Substitutions in a nanobody against a Burkholderiaceae carrier domain-containing protein

The target is a carrier domain-containing protein from Burkholderiaceae: MSLSMNNKGIESKVIEIVARTFDVDQSEITMDTIAADVDGWDSLAHATLVIRLEKNFNTTLDLKKASAAQSLGDIVSLIEASIK

The starting nanobody, numbered sequentially rather than by an antibody scheme, is: QVQLQESGGGLVQAGGSLRLSCAASGHTSSIKVMGWFRQAPGKEREFVGAILLRFGVTSYADSVKDRFTISRDNAKNTVYLEMNNLKPEDTAVYYCAASREPPLEGLEERDVDYWGQGTQVTVSS

The two are predicted to dock like this:
Amino acid sequence: MSLSMNNKGIESKVIEIVARTFDVDQSEITMDTIAADVDGWDSLAHATLVIRLEKNFNTTLDLKKASAAQSLGDIVSLIEASIK
Amino acid sequence: QVQLQESGGGLVQAGGSLRLSCAASGHTSSIKVMGWFRQAPGKEREFVGAILLRFGVTSYADSVKDRFTISRDNAKNTVYLEMNNLKPEDTAVYYCAASREPPLEGLEERDVDYWGQGTQVTVSS
């Protein structure tokens, strides 16, 4: 299932989930996007986002690294590492 | 399939403290968030606070933010509500709540999957 996804597929899916989670346009989101750029992305919402991503990719992210992730690119890298 | 059991309610004088417990049993691995609501007589049930079980991140209603603390003991599948500097307006039935879906802005009543039966807290002046 998720084992066949490449980096662009992972990035695209992460952008989709972030956009849906925070109700923003996907075009406003890049790999350099940080929580401060997105309304409503506080610590509670960040934890919720991580849980949603784990469910979507059927994986479990390292808790400390997921909590410390600063950009969307950091999050994508964590997902890539967790599924391979 | 999940059951929630509250304890620790009672009568306390204004300015006092009380600690509520909520033990979860059954298929608890599906629960992502636990929290507390309260309902005063004649009022709608309102959110008090919640904790994401895995992350330990908490969220509180503004009315209790500096006086109430939620903590968890994952080994016992139990969450606690420590209530300090209690006021008569804190008098209510307090309900433990659990959800399989983590919230974005506190826990909303419509997203709660499991409810406790409630425990009475009465704060006398």

None of these binders has been made or tested; structures and binding effects alike are computed.

Problem. Our reference, the best design so far, is the starting nanobody. Its Leu52, in CDR2, rests against the target's Leu44 and Ala47. Give me a call on L52F: keep, cut, or indifferent?

Solution. Cut; predicted binding worsens. The variant cannot be placed reliably on the target, perhaps because the ring is too bulky here.

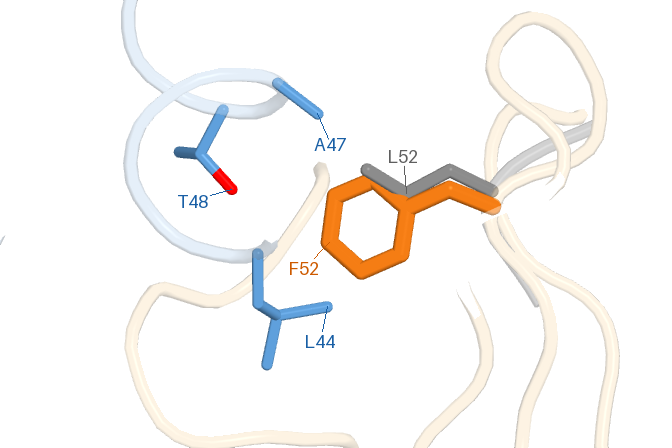
L52F near the target's Leu44, Ala47 and Thr48, with the old side chain gray, the new one orange and target residues blue. The close-ups each come from a single predicted structure, whose polar contacts are dashed; the text goes by what most predictions agree on, which may be fewer bonds.

Problem. Phe55, in CDR2, covers the target's Ala47, Val50, Ile51 and Leu63. What happens to binding in the F55N variant?

Solution. It is predicted to fall sharply, and no dependable pose emerges. A small, polar asparagine is probably a poor cover for this hydrophobic patch.

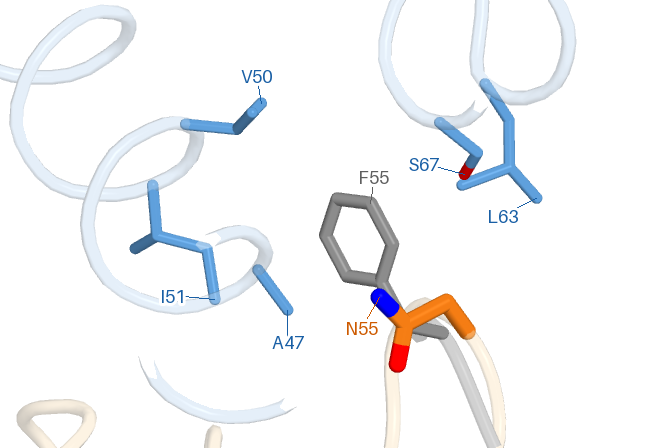
F55N, laid onto the earlier design's pose, near the target's Ala47, Val50, Ile51 and Leu63.

Problem. Arg54, in CDR2, forms a salt bridge with the target's Glu54 and a hydrogen bond to the backbone of its Leu61. Does R54I compromise recognition of the target?

Solution. Yes, predicted recognition is badly compromised, and the pose is uncertain. Isoleucine has neither a charge nor a side-chain hydrogen-bond donor, which likely explains the loss.

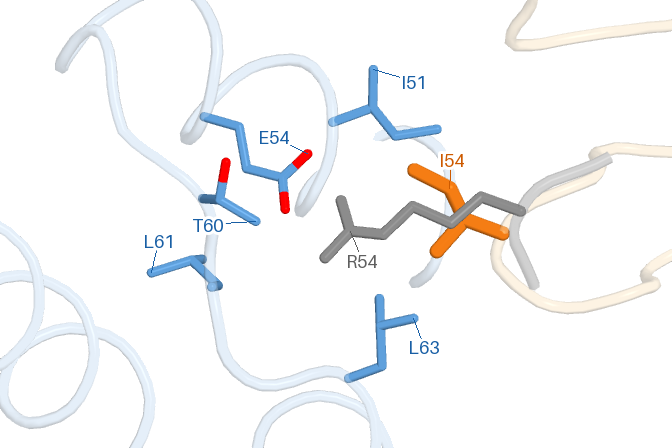
R54I near the target's Glu54, Leu61 and Leu63.

Problem. Leu104, in CDR3, lies against the target's Thr21, Ala45 and Thr48. Is L104K a gain-of-affinity substitution?

Solution. No, it reduces predicted affinity and leaves the pose in doubt. Those target residues offer methyl groups, which presumably suit leucine better than a charged amine.

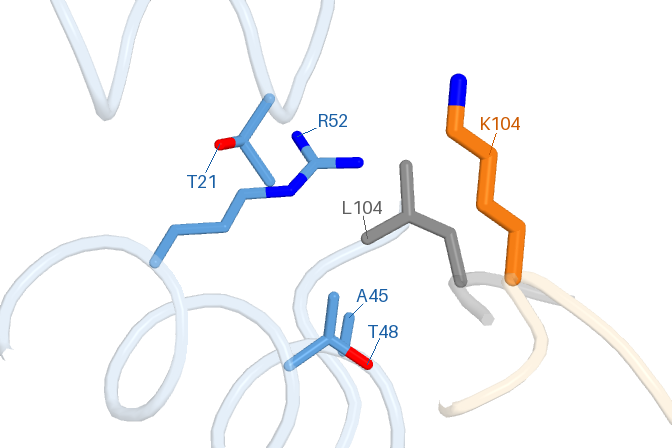
L104K near the target's Thr21, Ala45, Thr48 and Arg52.

Problem. Return to the binder's Leu52, against the target's Leu44 and Ala47. Does the L52I variant represent an improvement in binding?

Solution. Yes, a predicted improvement, and it becomes the reference. Isoleucine touches the same two residues, so the contacts do not explain the gain. Branching closer to the backbone may fit better at the same size.

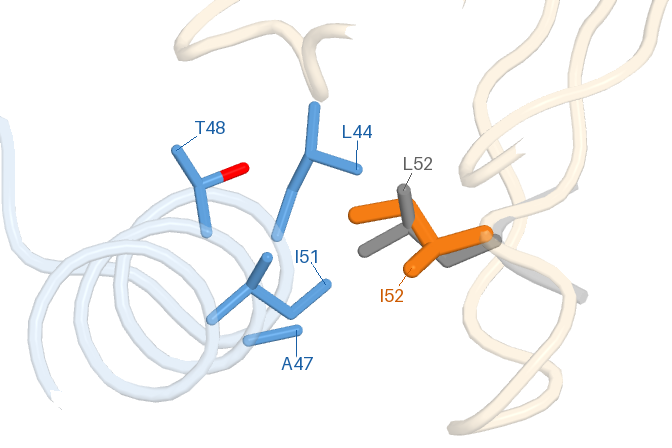
L52I near the target's Leu44, Ala47, Thr48 and Ile51.

Problem. F55Y adds a hydroxyl to the ring that covers the target's Ala47, Val50, Ile51 and Leu63. Keep, cut, or indifferent?

Solution. Cut; modelled binding worsens. Tyrosine retains the contacts, but its hydroxyl finds no hydrogen bond to the target. Shielding an unpaired polar group from water may be the cost.

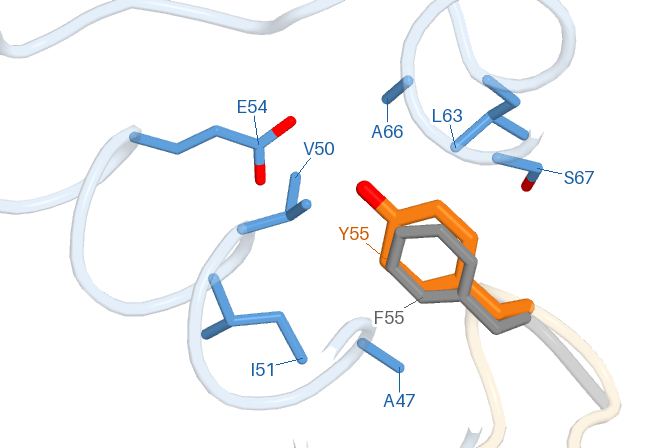
F55Y near the target's Ala47, Val50, Ile51 and Leu63.

Problem. R54Y replaces the arginine that holds the target's Glu54 and Leu61 backbone. What happens to binding?

Solution. It is expected to drop steeply, with no trustworthy pose. Tyrosine can donate a hydrogen bond, but it cannot form the salt bridge, and that probably matters.

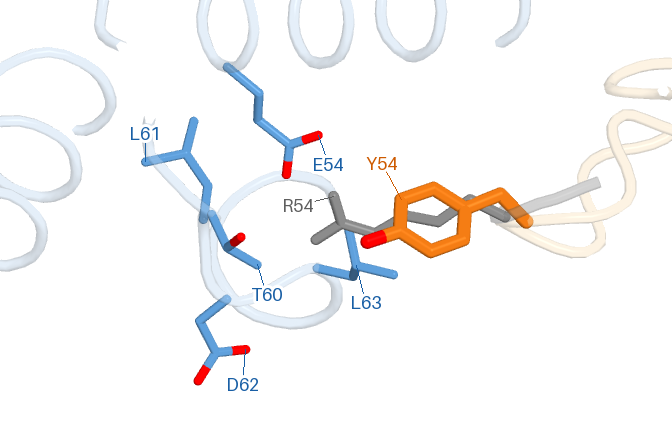
R54Y near the target's Glu54, Leu61, Asp62 and Leu63.

Problem. Leu53, in CDR2, makes no lasting contact with the target. Does L53P compromise recognition?

Solution. No, predicted recognition improves, and Pro53 joins Ile52 in the reference. Proline makes no lasting contact either, and Ile52 lets go of the target's Ala47, so the contacts offer no explanation. Proline restricts the backbone and might steady the loop carrying Arg54 and Phe55.

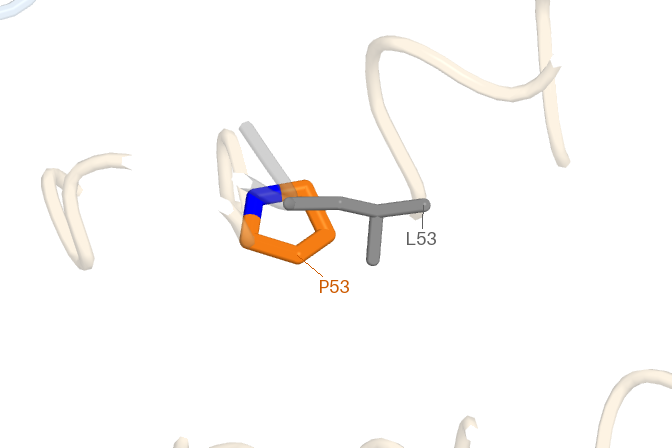
L53P, with no target residue close enough to be drawn.

Problem. The binder's Ile52 now rests only on the target's Leu44. Is I52F a gain-of-affinity substitution?

Solution. No, it greatly reduces predicted affinity. The ring reaches the target's Leu44, Ala47 and Ile51, but the binder's Leu104 loses its contact with the target's Thr48. As with L52F, bulk is the likely trouble: a side chain can touch more while disturbing the fit nearby.

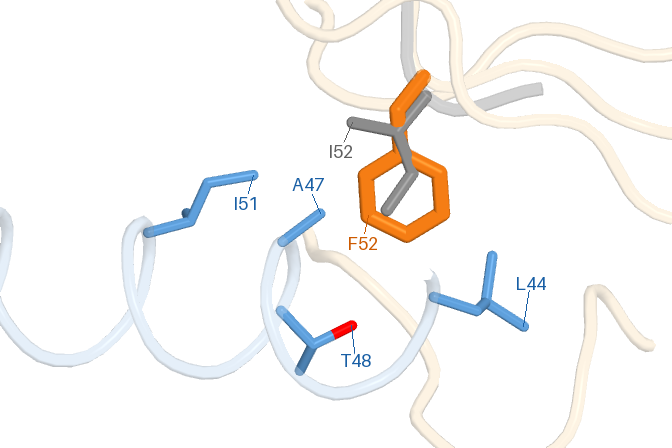
I52F near the target's Leu44, Ala47, Thr48 and Ile51.

Problem. R54K keeps a positive charge where arginine engages the target's Glu54 and Leu61 backbone. Does this variant represent an improvement?

Solution. No, a predicted regression, though milder than with isoleucine or tyrosine. Lysine keeps the salt bridge and leans on the target's Leu63, while Ile52 regains the target's Ala47, but the hydrogen bond to Leu61 is gone. Arginine's broad guanidinium group seems better able to serve both partners.

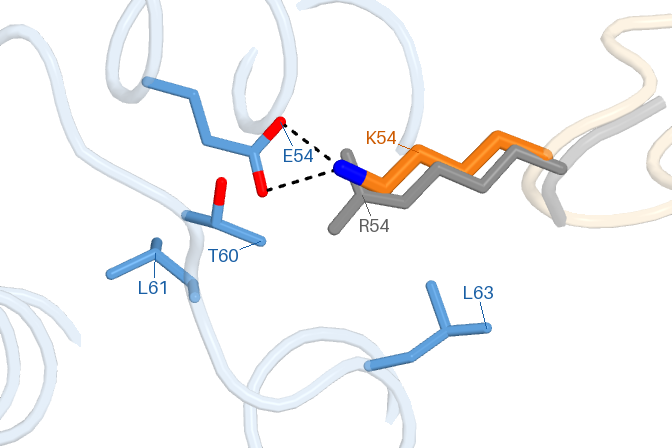
R54K near the target's Glu54, Leu61 and Leu63.

Problem. Val57, in CDR2, sits against the target's Ser43 and Leu44. Give me a call on V57I: keep, cut, or indifferent?

Solution. Cut; predicted binding is much worse. Isoleucine touches the same residues, so the contacts leave this unexplained. There may be no room for an extra carbon.

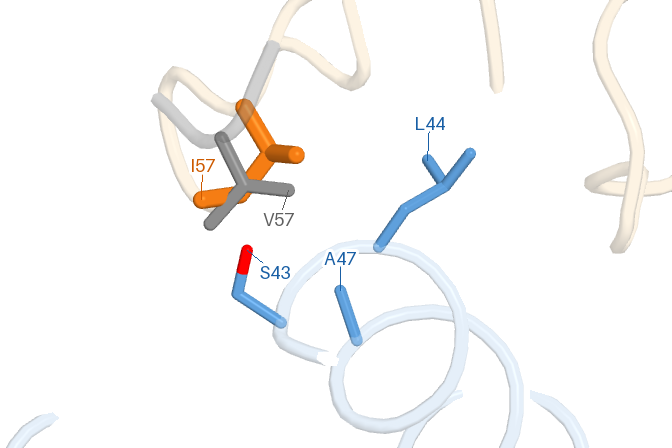
V57I near the target's Ser43, Leu44 and Ala47.

Problem. With Pro53 in the reference, Arg54 still holds the target's Glu54 and Leu61 backbone. What happens to binding if R54Y is made here?

Solution. It again falls sharply in the prediction, and the pose is unresolved. The neighbouring proline apparently cannot make up for the missing charge.

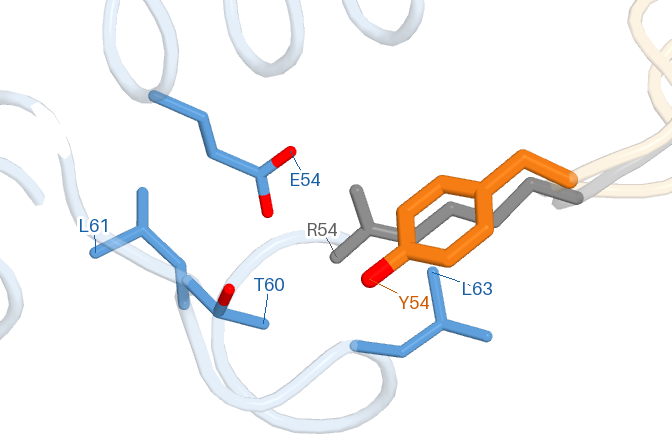
R54Y near the target's Glu54, Thr60, Leu61 and Leu63.

Problem. The binder's Leu104 still lies against the target's Thr21, Ala45 and Thr48. Does L104K compromise recognition on this reference?

Solution. Yes, severely, according to the prediction. Lysine only grazes the target's Thr21, Asp23, Leu44 and Arg52, forming no salt bridge with the aspartate. It seems to give up hydrophobic packing for little in return.

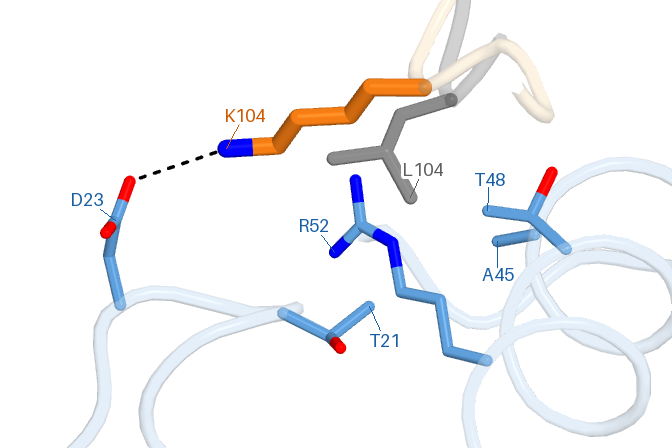
L104K near the target's Thr21, Asp23, Ala45, Thr48 and Arg52.

Problem. R54S puts a small polar residue in place of the arginine that reaches the target's Glu54 and Leu61. Is it a gain-of-affinity substitution?

Solution. No, predicted affinity drops a long way. Serine merely brushes the target's Ile51 and Leu63, and both polar links are lost. The position appears to need length as well as charge.

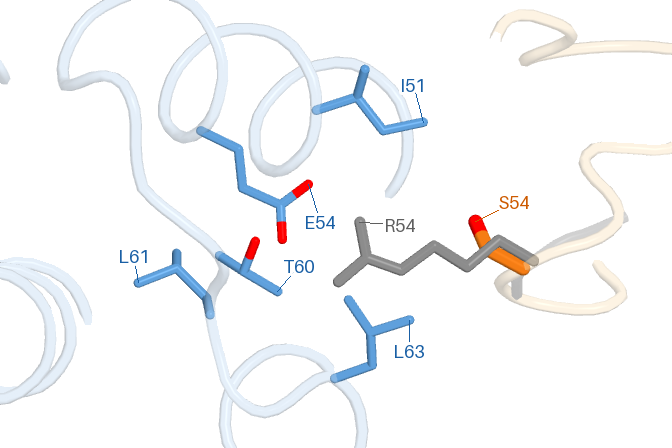
R54S near the target's Ile51, Glu54, Leu61 and Leu63.

Problem. Gly106, in CDR3, only skims the target's Leu44. Does the G106Y variant represent an improvement in binding?

Solution. Yes, a predicted improvement, and Tyr106 enters the reference. It has no persistent target contact, though Ile52 shifts from the target's Leu44 to Ala47. The contacts give no clear reason; replacing a flexible glycine may help settle CDR3.

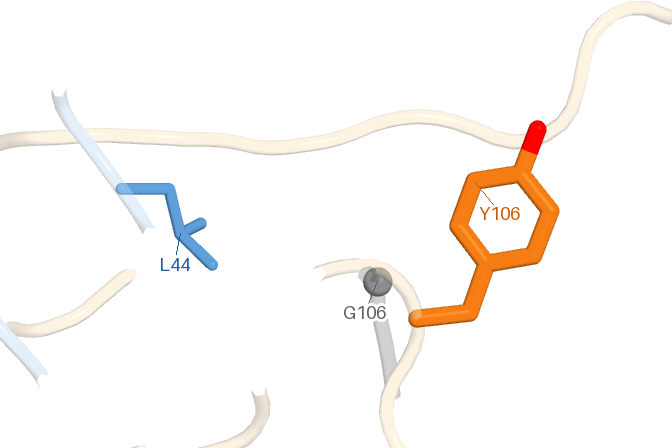
G106Y near the target's Leu44.

Problem. Pro103, in CDR3, hydrogen-bonds through its backbone to the target's Thr48. Your call on P103A: keep, cut, or indifferent?

Solution. Cut; modelled binding worsens greatly. The hydrogen bond survives and Ile52 regains the target's Leu44, so lost contacts are not the explanation. Proline's ring probably helps hold the loop in shape.

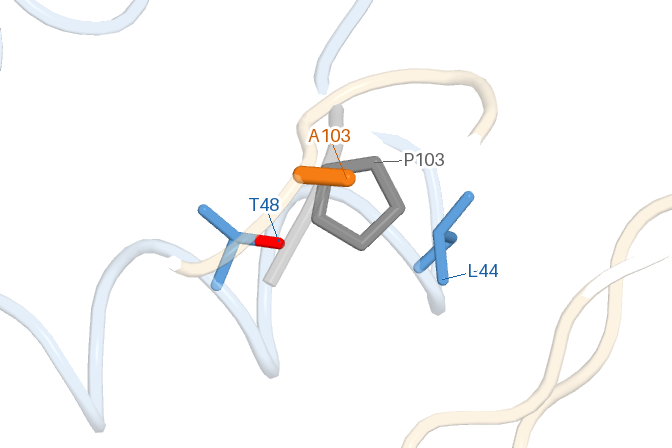
P103A near the target's Leu44 and Thr48.

Problem. Glu105, in CDR3, makes only glancing contact with the target's Leu44. What happens to binding in the E105W variant?

Solution. It is predicted to go down. Tryptophan lies against the target's Gly40 and hydrogen-bonds to its backbone, and Ile52 regains the target's Leu44. These gains do not account for the result; the ring may strain the loop, or the glutamate's charge may have been useful.

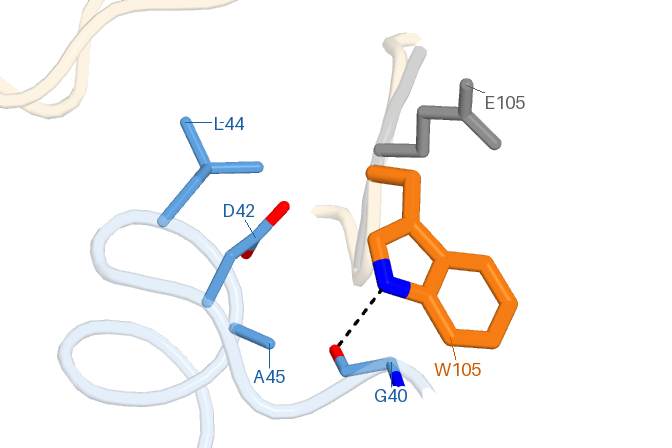
E105W near the target's Gly40, Asp42, Leu44 and Ala45.

The best design carries L52I, L53P and G106Y. It is predicted to bind far better than the starting nanobody, and its interface is modelled with confidence. Its sequence is: QVQLQESGGGLVQAGGSLRLSCAASGHTSSIKVMGWFRQAPGKEREFVGAIIPRFGVTSYADSVKDRFTISRDNAKNTVYLEMNNLKPEDTAVYYCAASREPPLEYLEERDVDYWGQGTQVTVSS

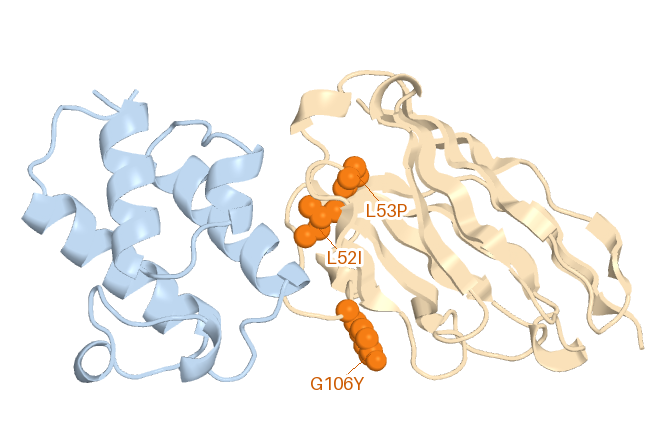
The final complex, with the target pale blue, the binder pale orange and the side chains that differ from the start as orange spheres.

What does this target want from a binder? The predictions favor close hydrophobic packing on the helix running from its Ser43 to Lys55, with charged partners for its Glu54 and Lys55. In CDR2, that means isoleucine at 52 against Ala47, valine at 57 against Ser43 and Leu44, and phenylalanine at 55 over Ala47, Val50, Ile51 and Leu63. Arginine at 54 supplies both the salt bridge to the target's Glu54 and the hydrogen bond to its Leu61 backbone.

In CDR3, the predictions favor proline at 103, at the target's Thr48, and leucine at 104, against its Thr21, Ala45 and Thr48. The binder's Lys32 and Pro102 also touch the target's Ile51, and its Glu101 pairs with the target's Lys55, but these were never varied. Pro53 and Tyr106 help without steady target contact, possibly by shaping the binder's loops.

The predictions disfavor extra bulk at binder positions 52 and 57, polar groups at 55, lysine at 104, tryptophan at 105, and giving up Arg54 or Pro103.